Side-chain preferences of a nanobody against glutathione S-transferase P

The target is the C-terminal domain of human glutathione S-transferase P, an enzyme that conjugates glutathione to electrophilic compounds. The site is largely helical, bordered by loops, and mixes hydrophobic and charged side chains.

Target sequence: DQQEAALVDMVNDGVEDLRCKYISLIYTNYEAGKDDYVKALPGQLKPFETLLSQNQGGKTFIVGDQISFADYNLLDLLLIHEVLAPGCLDAFPLLSAYVGRLSARPKLKAFLASPEYVNLPI

Starting binder, a nanobody of 116 residues: QLQLVESGGGLVQAGGSMRLSCAASGSIAGYLMGWHRQAPGKQRELVAAIERRATIYDDSVKGRFTISRDNTKNTVYLQMNSLKVEDTAVYYCARLVSPERQEFYWGQGTQVTVSS

Folding the sequences together gives this model.
């Protein structure tokens, strides 16, 4: 689906944008910048909560009714941020449920740990 | 213990190009990797970093340098174009170990000298 492919690309671009900020924090400003980063994090996550709410009430996937690379990328992004800032998803019920739902899928969980995922050029 | 070995450095004229490689003795997939440089008498500074597809660059190299990785070869690359004398430095590869402790594995470095 051409329209769904465009939405997947948009989500992946948004995930990449936040990941770039994460990398910048880690490499260039962790000690001085972590508190401000975490304080700003809800504003950075809210667009994903909104996008999720606009797709079948947030009960399926980030785009469409089938899992895509956008879900995999978004899940990975959310997981690394829960490590950085435990509880950062508490204010976002759809993202919280989404992480729980997707993390419980045996195929996705196995894929995220697999050499195929770890070795993807994306 | 992970080892990182940089190669590809040397002498190049200003305006020229050079590609650095960083071979890791273990997996780099899924890890935050980066290139840093240290000019004589200066502090080590970030040049470029990559995690998954996300990349960041120091403003002084943006548009001229490209970081990339080949996870099947456990190798990170830095393509350096339009080199300037100011790019002269020892270039180090790094892999993040602990963001909380700011711990990295570092390579030994490779010298890049840009002549005018």
């Amino acid at each position: 689906d051409q329209q769904e492919a465009a939405l997947v690309d948009m989500v992946n671009d948004g995930v990449e944008d936040l990941r770039c900020k994460y990398i910048s924090l880690i490499y260039t400003n962790y000690e001085a910048g972590k508190d401000d980063y975490v304080k700003a994090l809800p504003g950075q996550l809210k667009p994903f909560e909104t996008l999720l709410s606009q797709n079948q009430g947030g009960k399926t996937f980030i785009v469409g009714d089938q899992i895509s690379f956008a879900d995999y990328n978004l899940l990975d992004l959310l997981l690394i941020h829960e490590v950085l800032a435990p509880g950062c998803l508490d204010a976002f019920p759809l993202l919280s449920a989404y992480v729980g739902r997707l993390s419980a899928r045996p195929k996705l969980k196995a894929f995220l740990a697999s050499p195929e995922y770890v070795n993807l050029p994306i | 213990q992970l080892q990182l070995v940089e190669s590809g450095g040397g002498l190049v004229q200003a305006g020229g190009s050079m590609r650095l490689s960083c071979a890791a003795s273990g997996s780099i997939a899924g890890y935050l990797m980066g290139w840093h440089r240290q000019a004589p008498g200066k502090q080590r500074e970030l040049v470029a970093a990559i995690e998954r597809r996300a990349t960041i660059y120091d403003d002084s190299v943006k548009g001229r340098f490209t970081i990339s990785r080949d996870n099947t070869k456990n190798t990170v690359y830095l393509q350096m174009n339009s080199l300037k004398v100011e790019d002269t430095a020892v270039y180090y590869c790094a892999r993040l170990v602990s963001p909380e402790r700011q711990e990295f594995y570092w390579g030994q470095g490779t010298q890049v000298t840009v002549s005018s």

Nothing here has been assayed, and all structures and effects on binding are predicted by a model. Numbering runs sequentially along each chain. Each candidate is made from, and compared with, the template, meaning the best design so far.

The affinity of the first candidate, carrying L32A and E51Y, is predicted to rise above that of the starting template. In CDR1, Ala32 keeps the leucine's contact with target Tyr27 but gives up Ile23 and Ile26. In CDR2, Glu51 meets only target Ile23, whereas Tyr51 also lies against Arg19, Tyr22 and Ile80 and hydrogen-bonds to Asp76. A ring tipped with a hydroxyl plausibly suits this mixed surface, although neither substitution is tested alone. Both enter the template.

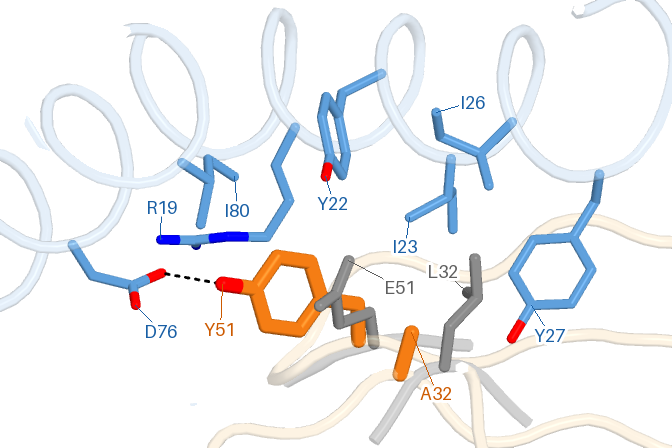
E51Y and L32A, with old side chains gray, new ones orange, and target residues including Tyr22, Tyr27 and Asp76 blue. In every panel, a dashed line is a polar contact in that particular model; the text follows the consensus of the predictions, so the two can differ.

The expected effect of Y51A with Q102R is much weaker binding. No reliable bound arrangement emerges, so any explanation is an inference. Alanine removes the ring and hydroxyl of binder Tyr51, while arginine may disturb the hydrogen bond from binder Gln102 to the backbone of target Ile26. The template stands.

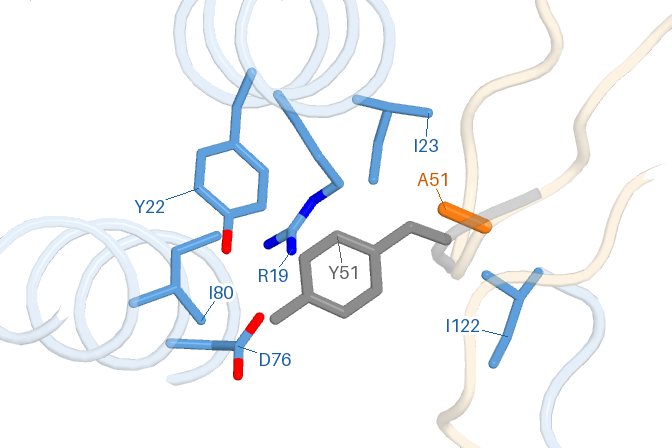
Y51A beside target Arg19, Tyr22, Ile23, Asp76 and Ile80.

After R52G and E100I, the binder is predicted to hold the target more tightly than the template does. Binder Arg52 forms a salt bridge with target Asp76 and a hydrogen bond to Tyr117, but sits near the similarly charged Arg19; glycine only grazes the target. In CDR3, the marginal Glu100 becomes an isoleucine resting on target Val83 and Leu84. Relief of repulsion, added hydrophobic contact or both could account for the gain. Both substitutions are retained.

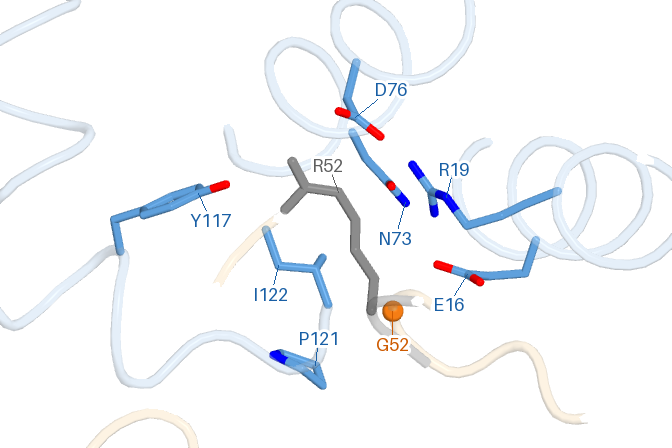
R52G beside target Glu16, Arg19, Asp76 and Tyr117.

In brief, the prediction for M33S with Y51A is far worse. Binder Met33 only brushes target Tyr27, whereas binder Tyr51 is extensively engaged. The candidate cannot be placed with confidence, and loss of the tyrosine is again a reasonable suspect, though serine may contribute. Neither is kept.

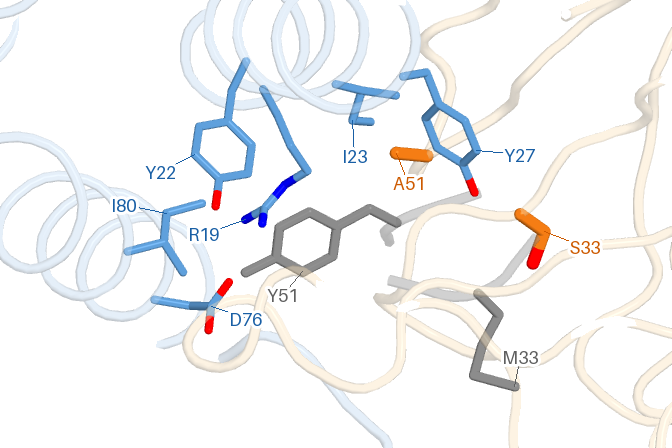
Y51A and M33S with target Tyr22, Ile23, Tyr27 and Asp76.

With Y51W and G52R, the modelled binder grips the target far worse, and its position becomes uncertain. Tryptophan is aromatic but bulkier than tyrosine, and lacks the hydroxyl that bonds to target Asp76. The restored arginine could add crowding or revive repulsion with target Arg19. The template is unchanged.

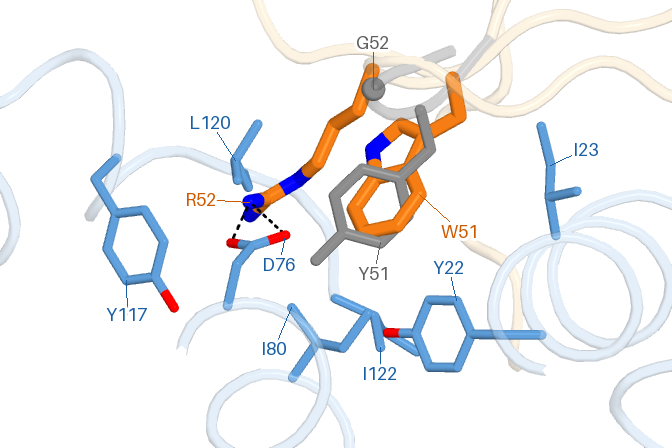
Y51W and G52R near target Tyr22, Asp76, Ile80 and Tyr117.

The computed affinity of the G34W and P99F candidate sinks far below the template's. Binder Gly34 lies just within reach of target Tyr27, and binder Pro99 rests on target Ile26. Large rings may not fit in either place, and removing proline may loosen CDR3, but there is no dependable structure to confirm this. Both are discarded.

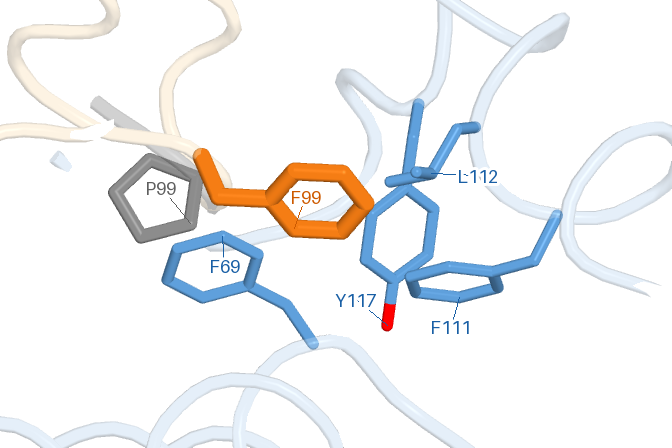
P99F, with the old binder laid onto the new pose, near target Phe69, Phe111, Leu112 and Tyr117.

The predicted effect of M33Y alone is that binding gets stronger. Methionine and tyrosine both make only glancing contact with target Tyr27, so the contacts do not explain the improvement. The ring might help support the binder's own loops. Tyr33 joins the template.

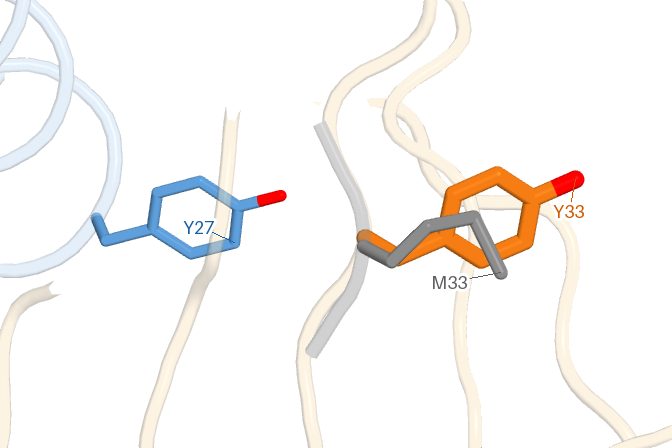
M33Y beside target Tyr27.

After I56Q, the binder is expected to hold on more loosely than the template does. Ile56, in CDR2, spans target Ile23, Ser24 and Tyr27; glutamine instead hydrogen-bonds to Ser24 and touches Thr28. Binder Ala32 and His36 also lose target Tyr27. The new polar bond, even with contacts gained elsewhere, apparently fails to repay the lost hydrophobic packing, and isoleucine stays.

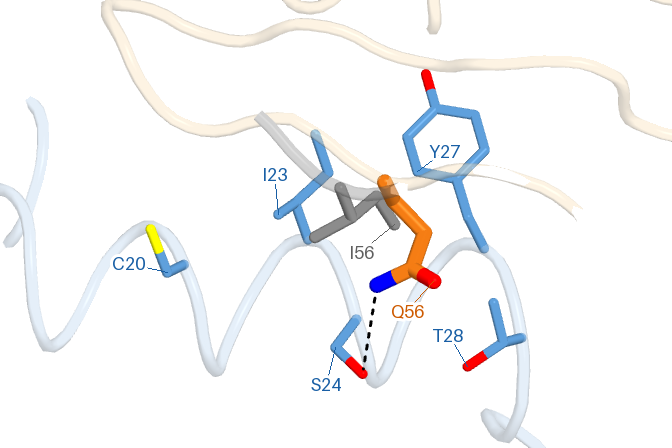
I56Q among target Ile23, Ser24, Tyr27 and Thr28.

Summed up, Y51A with L96P is far worse in the model. The substitutions remove binder Tyr51 and the CDR3 leucine that meets target Ile26, leaving no trustworthy pose. Proline may also distort the backbone, so the loss cannot be assigned to position 51 alone. The template keeps both residues.

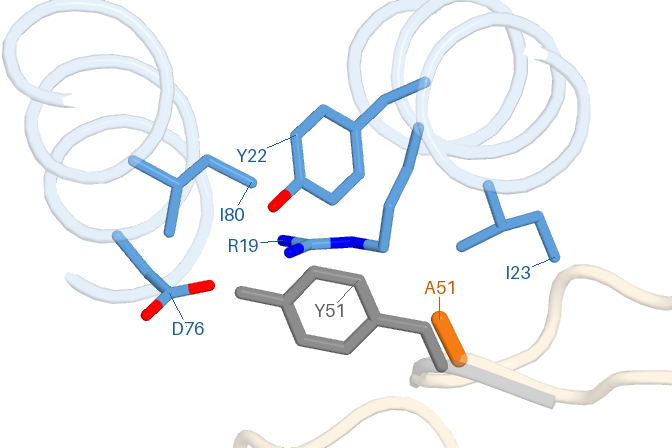
Y51A facing target Arg19, Tyr22, Ile23, Asp76 and Ile80.

With A32L and R53N, the predicted grip on the target is much poorer. Binder Leu32 adds target Tyr22 and Ile23 to its contact with Tyr27. Binder Asn53 keeps a backbone hydrogen bond to target Glu16, but trades the arginine's packing against Glu16 and Ile122 for packing and a backbone bond with Pro121. Meanwhile binder Ile56, Pro99 and Ile100 lose target Tyr27, Ile26 and Val83, respectively. This suggests a shift that new hydrogen bonds do not offset, and the pair is dropped.

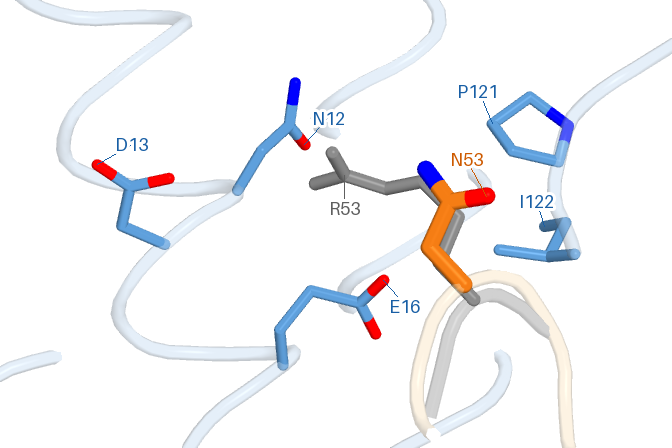
R53N near target Glu16, Pro121 and Ile122.

For the A32V and I100V candidate, modelled affinity falls far below the template's. Binder Val32 gains target Ile23 and a backbone hydrogen bond to Tyr27, while the shorter Val100 in CDR3 exchanges packing on target Val83 for a backbone bond to Tyr30. Binder Ile56 again leaves target Tyr27, and binder Ala54 loses its bond to target Glu16. Even modest size changes seem able to reseat the interface. Neither is carried forward.

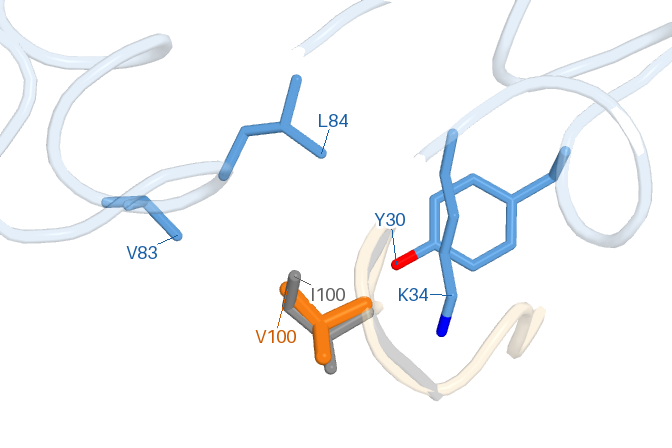
I100V near target Tyr30, Val83 and Leu84.

The computed effect of P99I is that binding gets much weaker. The binder's proline contacts target Ile26, and isoleucine extends this to Tyr22 and Tyr30. Yet despite new backbone bonds, binder Ala29, Arg53 and Ile56 lose their packing on target Tyr117, Ile122 and Tyr27, respectively. Proline may hold CDR3 in a shape that seats the other loops, and it remains in the template.

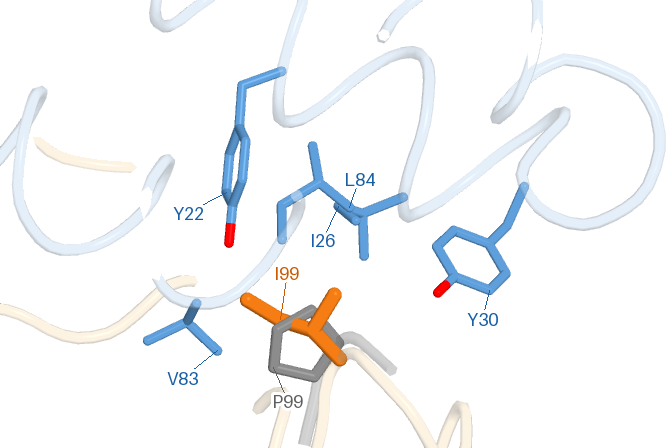
P99I beside target Tyr22, Ile26 and Tyr30.

After Y51K and I56F, the binder is predicted to hold on far more loosely than the template does. Lysine would bring positive charge near target Arg19, and phenylalanine may be too large for the space over target Ile23, Ser24 and Tyr27. Without a credible complex, both explanations are tentative. The candidate is set aside.

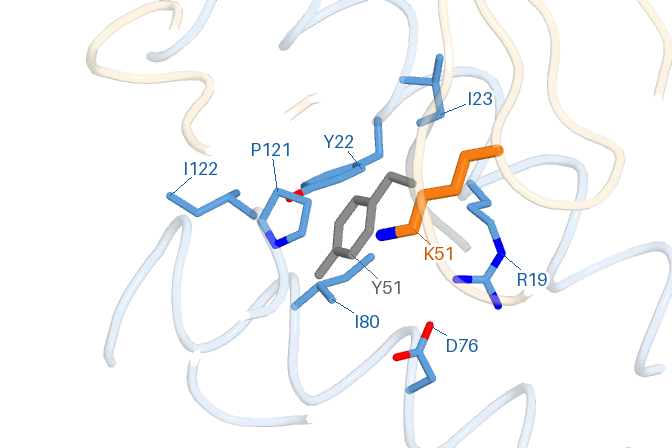
Y51K among target Arg19, Tyr22, Asp76 and Ile80.

The short verdict on G34L is a far worse prediction. Binder Gly34 scarcely meets target Tyr27, yet replacing it is enough to leave the binding mode unresolved. Glycine may leave room for that ring, or for the binder's own packing. The template is retained.

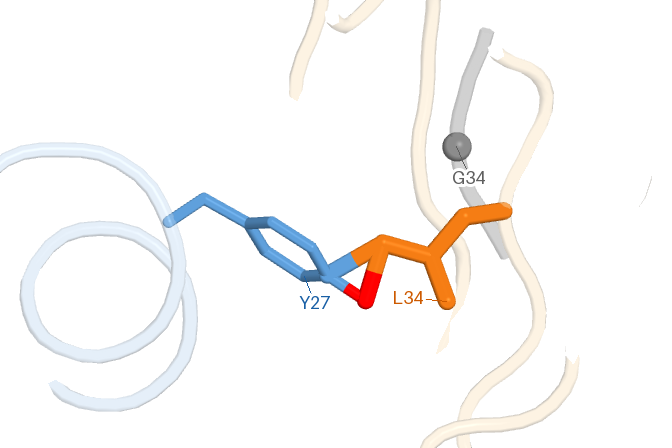
G34L beside target Tyr27.

The best design is therefore the template established by M33Y, which also carries L32A, E51Y, R52G and E100I. It is predicted to bind far better than the starting nanobody, with a confidently modelled interface.

Final sequence: QLQLVESGGGLVQAGGSMRLSCAASGSIAGYAYGWHRQAPGKQRELVAAIYGRATIYDDSVKGRFTISRDNTKNTVYLQMNSLKVEDTAVYYCARLVSPIRQEFYWGQGTQVTVSS

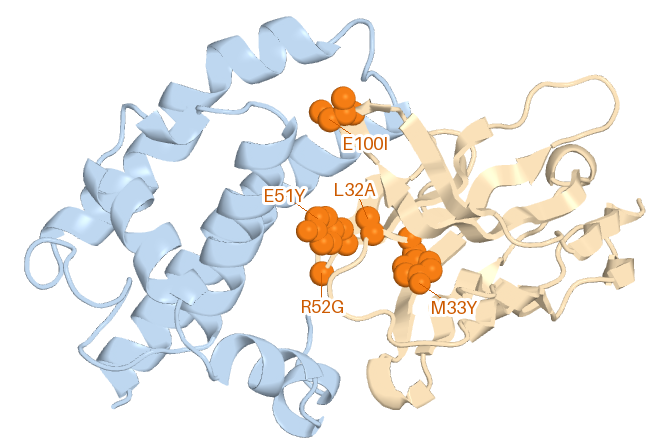
The final complex, with the target pale blue, the binder pale orange and side chains that differ from the start as orange spheres.

The predictions favor a binder that fits closely around target Ile23, Ile26 and Tyr27. Binder Ala32, His36, Leu46, Ala49, Ile56 and Phe104 surround target Tyr27, while binder Leu96, Pro99 and Gln102 engage target Ile26. Single substitutions support glycine at binder position 34, hydrophobic isoleucine at 56, proline at 99 and tyrosine at 33. Paired substitutions suggest tyrosine at 51, which combines packing with a hydrogen bond to target Asp76, along with small residues at 32 and 52 and isoleucine at 100 against target Val83. The backbones of binder Arg53 and Ala54 add hydrogen bonds to target Glu16.

The predictions disfavor bulk at binder position 34, glutamine at 56 and replacement of Pro99. Less directly, they argue against losing binder Tyr51, enlarging Ala32 or placing positive charge beside target Arg19. Extra local contacts appear to be a poor trade when they cost packing across the rest of the site.